# Mutating an antibody Fv against a cysteine-rich CPCC domain

The target is a bacterial cysteine-rich CPCC domain-containing protein.

Target sequence: MIIIQCPCCGYYTISVDETQDIIIDFCEVCGWQYDWVAQKYPDRIIGPNHISLNDAKKYYKIFGVCCEGLRKNDWRDPLPEEFPENNS

Starting Fv, with heavy (HC) and light (LC) chains each numbered sequentially: VH: QITLKESGPTLVKPTQTLTLTCTVSGFSLTSNDVHWIRQPPGKALEWLGVILSDGLKQYNAAFMSRLTITKDNSKNQVVLTMNNMDPVDTATYYCARDAEDEVFFEYWGQGTLVTVSS VL: DIQMTQSPSSLSASVGDRVTITCKASQDINEFLAWYQQKPGKAPKLLIYDATSRQTGVPDRFSGSGYGTDFTFTISSLQPEDIATYFCQQYYDDPFTFGQGTKLEIK

Backbone model:
Amino acid sequence: MIIIQCPCCGYYTISVDETQDIIIDFCEVCGWQYDWVAQKYPDRIIGPNHISLNDAKKYYKIFGVCCEGLRKNDWRDPLPEEFPENNS
Amino acid sequence: QITLKESGPTLVKPTQTLTLTCTVSGFSLTSNDVHWIRQPPGKALEWLGVILSDGLKQYNAAFMSRLTITKDNSKNQVVLTMNNMDPVDTATYYCARDAEDEVFFEYWGQGTLVTVSS
Amino acid sequence: DIQMTQSPSSLSASVGDRVTITCKASQDINEFLAWYQQKPGKAPKLLIYDATSRQTGVPDRFSGSGYGTDFTFTISSLQPEDIATYFCQQYYDDPFTFGQGTKLEIK
């Protein structure tokens, strides 16, 4: 099991099963639904989040969630092991 | 210049495992994504999945239980493995590279027809 | 999954005619639609991307229009070499899905 960074909030919240290549499909911190297309084209409003990745990053910095329609109280704070400085 | 070519068996029996190899040239698998797409005779194309430049995979949920895509960057090969083949899986199988900017398919292999029959 | 419904399923037209094919998406896909030409026994060839942009080397008689859910592909003056099946593809969200195709014949 490998943990990778959420592309929106930067915390290590996305899980990949190396044997099955299964990805947990959303970030529990910011609510971003994993979307490789949006990551590849970060300025396009494309995919299930209905916001571009770069705009979602800006929204997260202001509101603590990836997009309009999510409530911060429904999402958790990052765990210590999820911080980038604790994952090299 | 940029080419993709599918190779493998053309006849498979029901329940057997299909293995197809896409050999690429003119681009690097470490910088590009390669997709597998199939077309049943007389029917619409079906996207099966992709292997990304970094090695992560995304599968169409309809096939994900029996589909595996792998690659060898140094051999320029992308491999499709599909378990438990059934006659409804008879199709022409293509590998394709998306465009640099979008997920539409600018470069296609010639395709290989795989027939599944008892 | 996003469904792509294409019409008509087949079409017969004369050289020089204007031909129009439509695709409807089951949800808003913005401009993320491509059109392909496929001749028998051959791989698809990309003609139009981002709904309206012509791929390099594609003749001016091929064009696309639309945004959101309703898309149109047009051949302004049909040529004998345009006999093929034409289909659309959405790339707004995976799984990427294709229209069932329009078989175009010259009468």

All structures and outcomes described here are a model's predictions, plausible but untested by experiment.

## The third CDR loops of both chains

The model suggests that proline in place of LC Tyr92 lowers affinity for the target. The tyrosine rests against target Ile46 and Gly47 and hydrogen-bonds to target His50 and the Gly47 backbone. Proline lacks the aromatic ring, the hydroxyl and the backbone NH, any of which could matter. The mutant cannot be placed reliably on the target, however, so its contacts are unknown. The starting design stays.

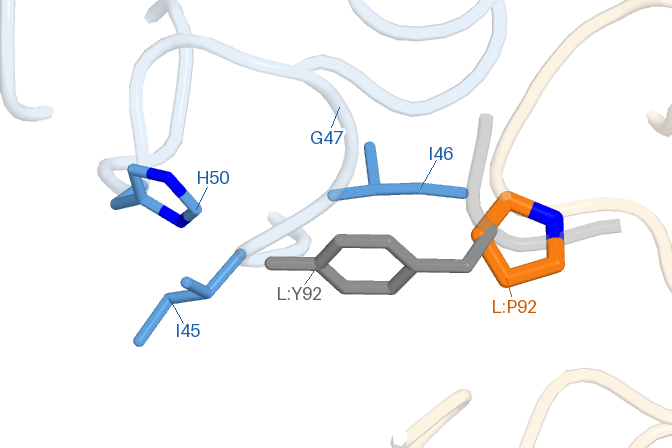
Proline in place of LC Tyr92, with the old side chain gray, the new one orange, and target Ile45, Ile46, Gly47 and His50 blue. Only one of the repeated predictions is pictured each time, with dashes for its possible hydrogen bonds; the text follows the consensus of the predictions, so the two can differ.

The next mutant has phenylalanine in place of HC Asp98, and the predicted verdict is an improved binder. The aspartate forms a salt bridge with target Lys40, whereas the phenylalanine lies against target Trp36. HC Val103 loses its own contact with that tryptophan, and HC Glu102 stops packing against target Arg44. One reading is that the salt bridge does not repay the cost of partly shielding a carboxylate from water. This mutant becomes the best design so far.

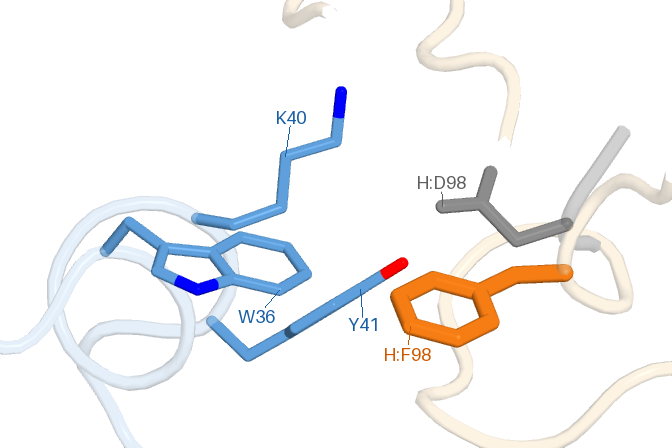
Phenylalanine in place of HC Asp98, with target Trp36, Lys40 and Tyr41.

One would expect a mutant with leucine in place of HC Val103 to bind about as tightly as the best design so far. Both side chains touch target Val37 and Tyr41, so the extra carbon seems to add little. The salt bridge from LC Asp50 to target Arg44 disappears without an evident net cost. Valine is retained.

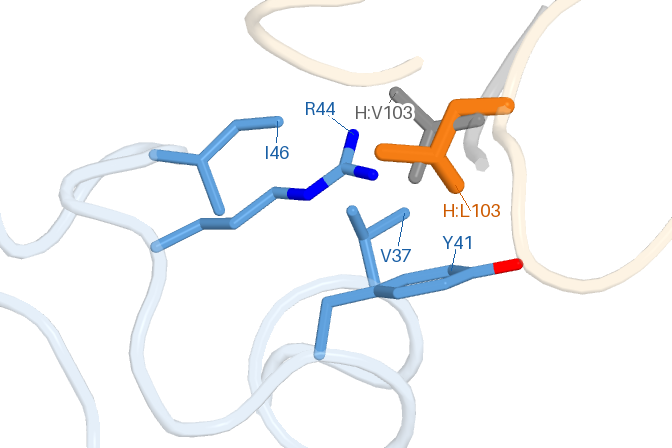
Leucine in place of HC Val103, with target Val37, Tyr41, Arg44 and Ile46.

The model suggests that arginine in place of LC Asp94 leaves affinity far higher than before. The aspartate hydrogen-bonds to target Trp36, while the arginine forms a salt bridge with target Asp35 and leans on target Val37. HC Gln58 switches from packing against target Trp36 to hydrogen-bonding with it, LC Phe96 loses contact with that ring, and HC Lys57 leaves target Asp21. The gain probably comes from offering an acidic target residue a positive partner instead of another acid. The mutation is carried forward.

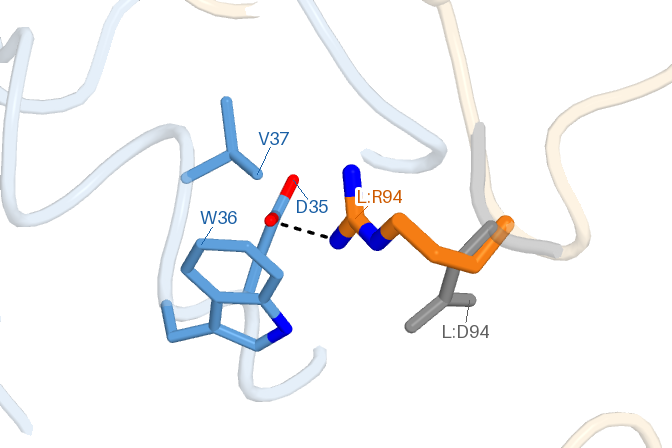
Arginine in place of LC Asp94, with target Asp35, Trp36 and Val37.

For leucine in place of HC Phe105, the computed verdict is an equivalent binder. Neither residue makes lasting contact with the target, which may be why this exchange of hydrophobic side chains matters so little. Phenylalanine stays.

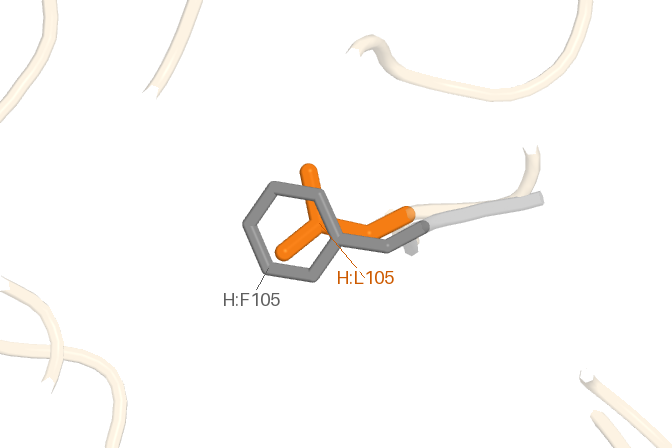
Leucine in place of HC Phe105, with no target residue near enough to be shown.

With glutamate in place of LC Arg94, one would expect much weaker binding. The salt bridge to target Asp35 and the contact with target Val37 give way to packing and a hydrogen bond with target Trp36. The surroundings partly revert: HC Lys57 returns to target Asp21 and LC Phe96 to target Trp36, while HC Gln58 loses its hydrogen bond. A longer acid thus behaves much like the original aspartate, pointing to charge as the deciding property. Arginine is kept.

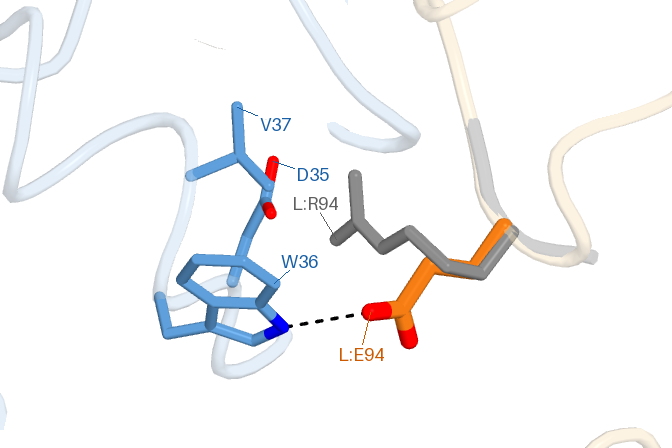
Glutamate in place of LC Arg94, with target Asp35, Trp36 and Val37.

## The light chain along the target's Ile45 to His50 loop

According to the model, serine in place of LC Asp93 leaves affinity far lower. In the best design so far, the aspartate sits against target Pro48, whereas serine has no stable partner on the target. That lost contact alone hardly explains so large a drop. The mutation is discarded.

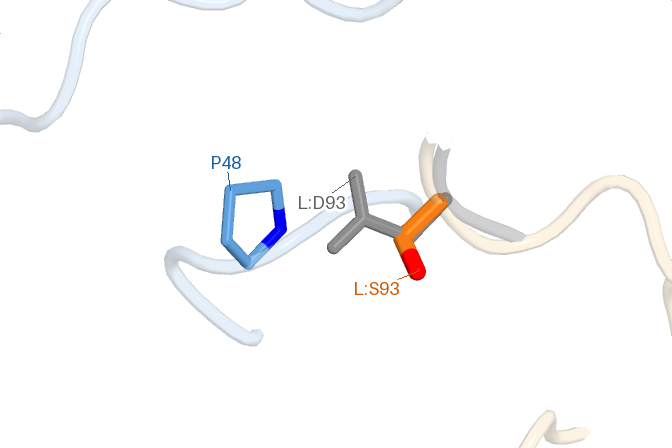
Serine in place of LC Asp93, with target Pro48.

Valine in place of LC Tyr92 is predicted to give a greatly impaired binder. The hydrogen bond between the binder's backbone and that of target Gly47 survives. The packing against target Ile46, Gly47 and His50 is lost, as are the side chain's hydrogen bonds to the latter two. Valine is presumably too short to span this loop, and it has no polar tip. Tyrosine stays.

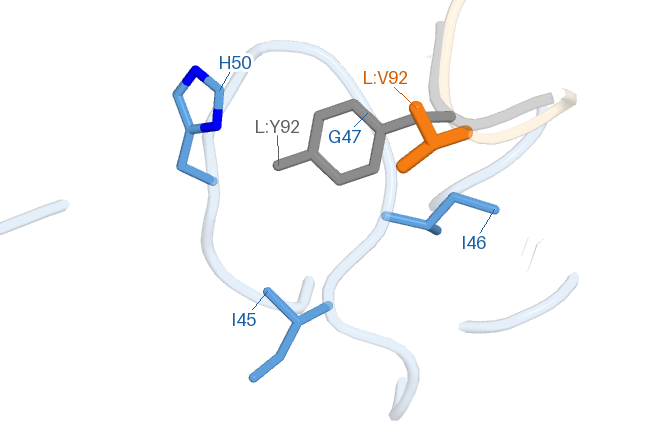
Valine in place of LC Tyr92, with target Ile45, Ile46, Gly47 and His50.

One would expect serine in place of LC Asn30 to weaken binding. This CDR-L1 asparagine hydrogen-bonds to the backbone of target Ile45, and serine makes no persistent contact. Although serine can also form hydrogen bonds, it probably falls short of this partner. Asparagine is retained.

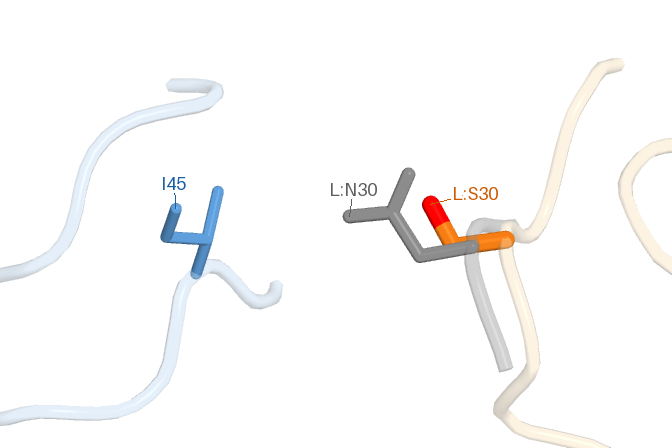
Serine in place of LC Asn30, with target Ile45.

## Around the target's Asp35 to Tyr41 segment

The model suggests that lysine in place of LC Arg94 raises affinity. Lysine keeps both the salt bridge with target Asp35 and the contact with target Val37, and LC Phe96 again meets target Trp36. Its slimmer end may supply the charge while leaving neighbouring residues more room to pack. This mutant becomes the best design so far.

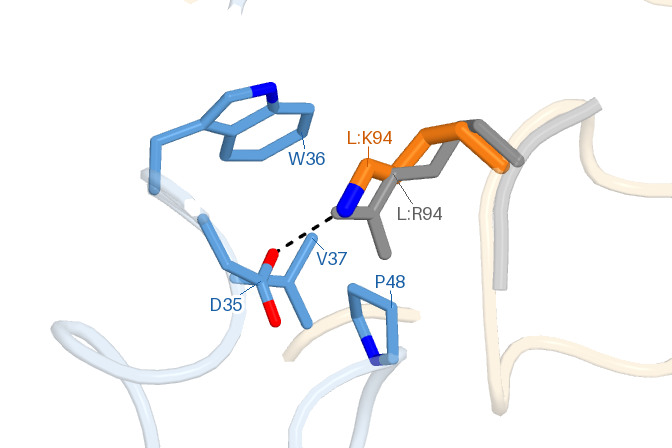
Lysine in place of LC Arg94, with target Asp35, Trp36, Val37 and Pro48.

For valine in place of HC Phe98, the predicted verdict is an equivalent binder. The ring, which by now touches target Trp36 and Lys40, is replaced by a side chain with no regular target contact. In CDR-H2, HC Leu56 shifts from target Ile22 to target Asp21 and Ile23, and HC Lys57 trades its backbone hydrogen bond with target Ile22 for a bond to the backbone of target Gln20. The ring's packing appears dispensable, though these shifts may compensate for it. Phenylalanine stays.

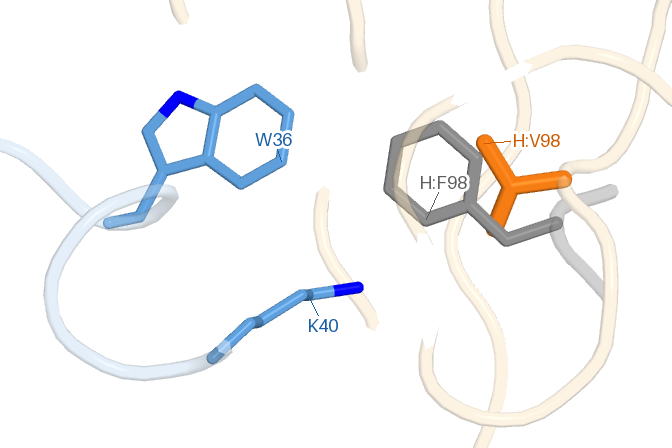
Valine in place of HC Phe98, with target Trp36 and Lys40.

One would expect the mutant with isoleucine in place of LC Tyr91 to bind more weakly. Tyrosine only grazes target Tyr41 and Ile46, and isoleucine just brushes the latter. More changes in CDR-H3, where HC Phe98 and HC Val103 both lose target Lys40 and the valine picks up target Ile46. HC Glu102 gains a salt bridge with target Arg44 and bonds to target Tyr41 through its backbone instead of its side chain. LC Tyr91 may therefore help position the neighbouring loop, and it is kept.

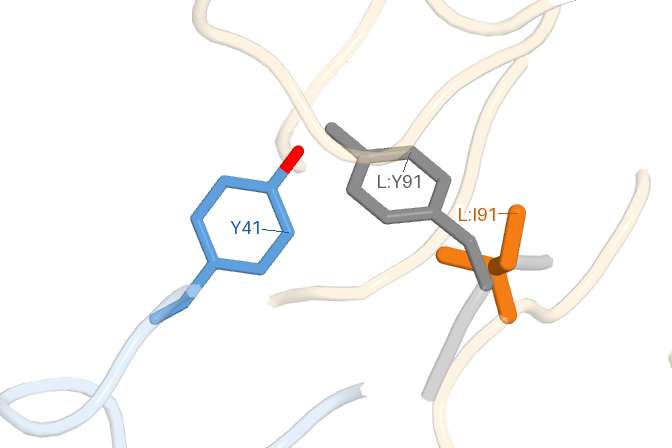
Isoleucine in place of LC Tyr91, with target Tyr41.

Asparagine in place of HC Phe98 is computed to give a comparable binder. This position again loses its contacts with target Trp36 and Lys40. New packing joins HC Glu102 to target Tyr41, HC Val103 to target Trp36 and LC Phe96 to target Val37, while LC Phe32 leaves target Tyr41. Asparagine resembles the original aspartate but is neutral, so the earlier gain here probably owes more to removing a negative charge than to adding a ring. The design keeps phenylalanine.

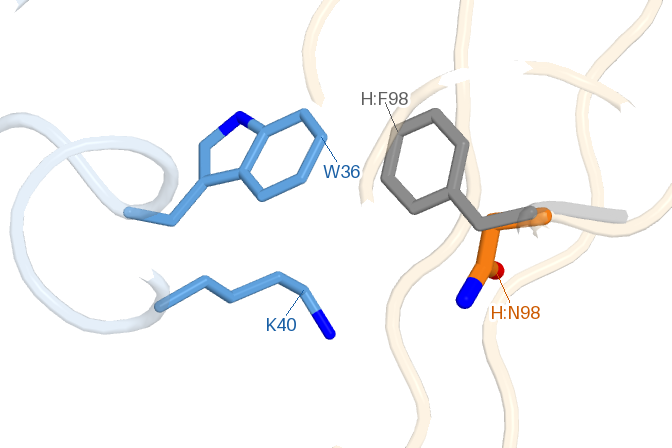
Asparagine in place of HC Phe98, with target Trp36 and Lys40.

With methionine in place of LC Lys94, one would expect far weaker binding. Methionine settles against target Trp36, giving up the salt bridge to target Asp35 and the contact with target Val37, and LC Phe96 loses the tryptophan. Because methionine is roughly lysine's size but uncharged, the result suggests that this position needs a positive charge as well as the absence of an acid. Lysine stays.

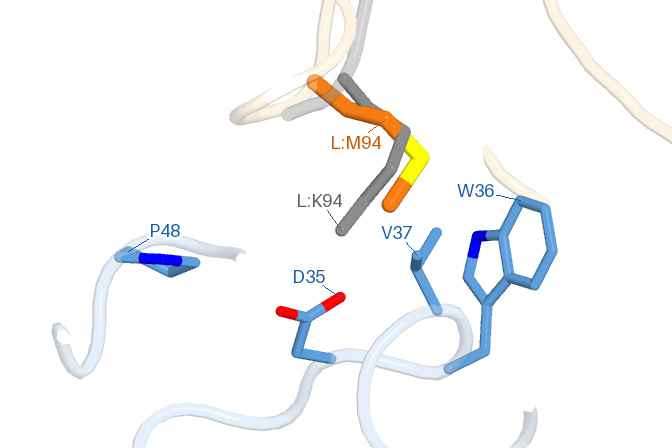
Methionine in place of LC Lys94, with target Asp35, Trp36, Val37 and Pro48.

## CDR-H2 beside target Ile22 and Trp36

The model suggests that valine in place of HC Leu56 leaves affinity much lower. Both residues touch target Ile22, and the only loss elsewhere is between HC Phe98 and target Lys40. The shorter valine may fit less snugly, but the contacts do not account for the size of the effect. Leucine is retained.

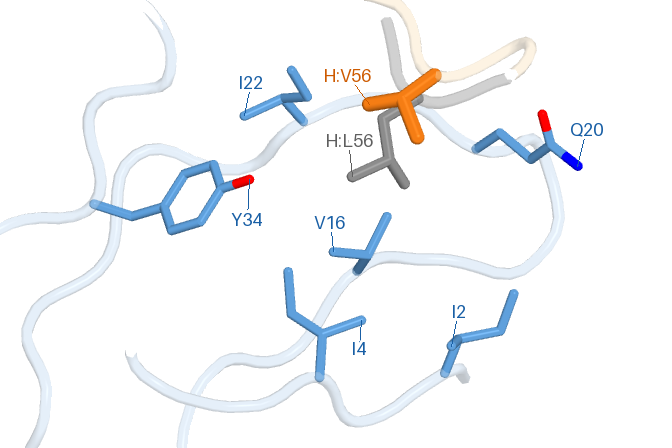
Valine in place of HC Leu56, with target Ile2, Ile4, Val16, Gln20, Ile22 and Tyr34.

For isoleucine in place of HC Leu52, the predicted verdict is a severely impaired binder. Either isomer lies against target Trp36, so the contacts offer no explanation. Isoleucine branches closer to the backbone, which might strain the loop or alter its fit against the ring. The mutation is not taken forward.

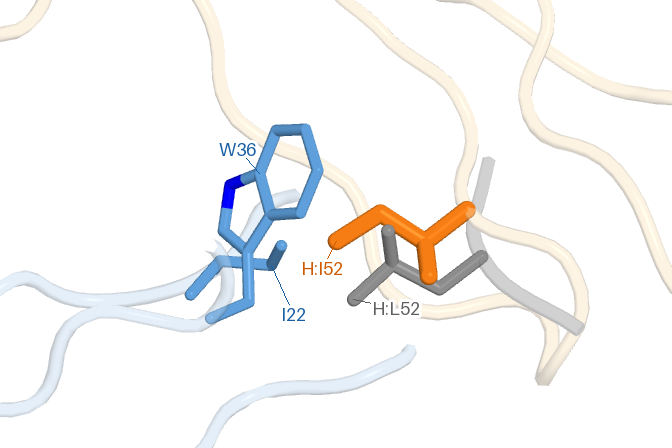
Isoleucine in place of HC Leu52, with target Ile22 and Trp36.

## The light chain at target His50 and Arg44

One would expect tryptophan in place of LC Tyr92 to weaken binding greatly. Tryptophan preserves the packing against target Ile46, Gly47 and His50 and the bond between backbones, but loses the side chain's hydrogen bonds to target Gly47 and His50. CDR-H3 also rearranges: HC Phe98 and HC Val103 leave target Lys40, and HC Asp101 and HC Glu102 gain backbone hydrogen bonds to target Tyr41. The glutamate's side chain exchanges that tyrosine for a salt bridge with target Arg44. Aromatic bulk alone seems insufficient at LC 92, and tyrosine stays.

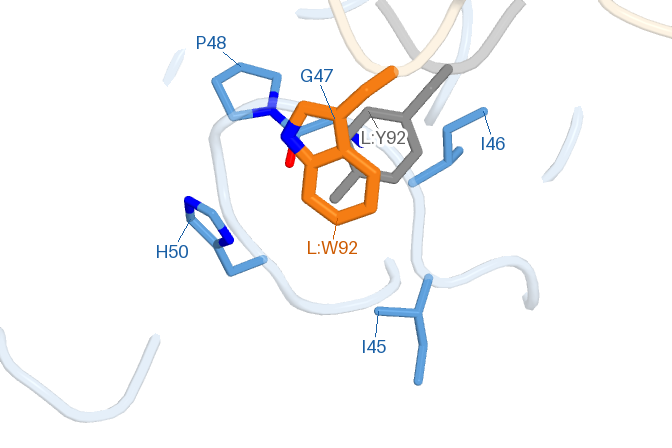
Tryptophan in place of LC Tyr92, with target Ile45, Ile46, Gly47, Pro48 and His50.

The model suggests that serine in place of LC Asp50 lowers affinity sharply. This CDR-L2 aspartate forms a salt bridge with target Arg44, while serine has no lasting target contact. CDR-H3 shifts as in the previous mutant, losing its packing against target Lys40 and pairing HC Glu102 with target Arg44. The LC Asp50 bridge also vanishes at no evident cost in the HC Leu103 mutant, so the penalty may reflect the missing charge or the loop's shift more than that single bond. Aspartate is kept.

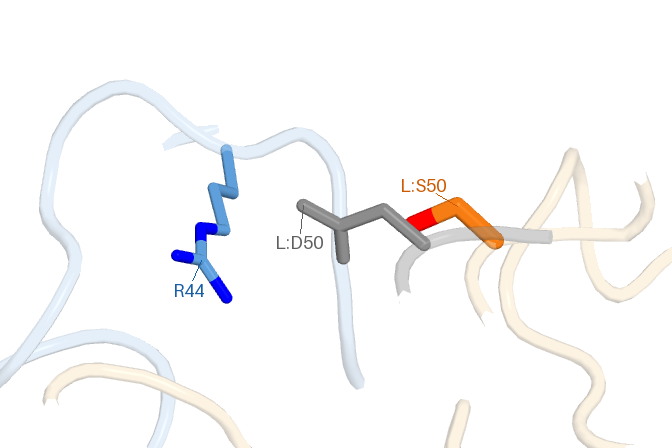
Serine in place of LC Asp50, with target Arg44.

## The interface as a whole

The best design overall has phenylalanine in place of HC Asp98 and lysine in place of LC Asp94. Its interface is modelled with confidence, and it is predicted to bind far more tightly than the starting Fv.

Final sequence: VH: QITLKESGPTLVKPTQTLTLTCTVSGFSLTSNDVHWIRQPPGKALEWLGVILSDGLKQYNAAFMSRLTITKDNSKNQVVLTMNNMDPVDTATYYCARFAEDEVFFEYWGQGTLVTVSS VL: DIQMTQSPSSLSASVGDRVTITCKASQDINEFLAWYQQKPGKAPKLLIYDATSRQTGVPDRFSGSGYGTDFTFTISSLQPEDIATYFCQQYYDKPFTFGQGTKLEIK

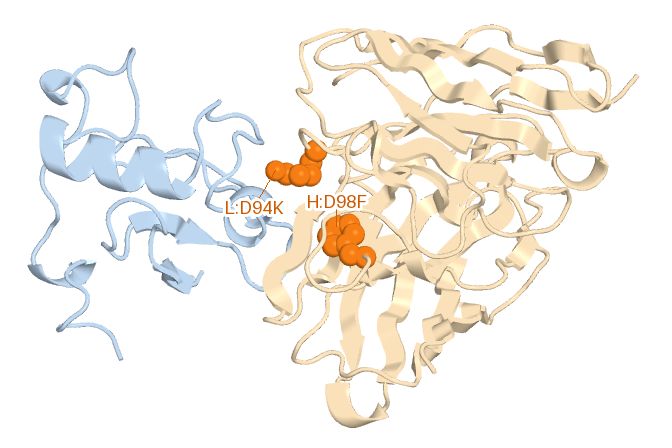
The whole final complex, with the target pale blue, the binder pale orange and the side chains that differ from the start as orange spheres.

Around target Asp35 to Tyr41, the predictions favor a positive side chain at LC 94, with lysine ahead of arginine, and a neutral one at HC 98, where phenylalanine, valine and asparagine fare alike. HC Asp33 pairs with target Lys40, and either valine or leucine at HC 103 can cover target Val37 and Tyr41. Target Trp36 is surrounded by HC His35, HC Val50, HC Leu52, HC Phe98 and LC Phe96.

Along target Arg44 to His50, the predictions favor aspartate at LC 50 and LC 93, asparagine at LC 30, and tyrosine at LC 92, where it supplies both packing and hydrogen bonds. Tyrosine is also preferred to isoleucine at LC 91.

The choices to avoid, on this computed evidence, are an acid or methionine at LC 94, aspartate at HC 98, serine at LC 30, 50 or 93, and proline, valine or tryptophan at LC 92. In CDR-H2, the predictions favor keeping both leucines, since even the closely related isoleucine at HC 52 and valine at HC 56 carry large penalties.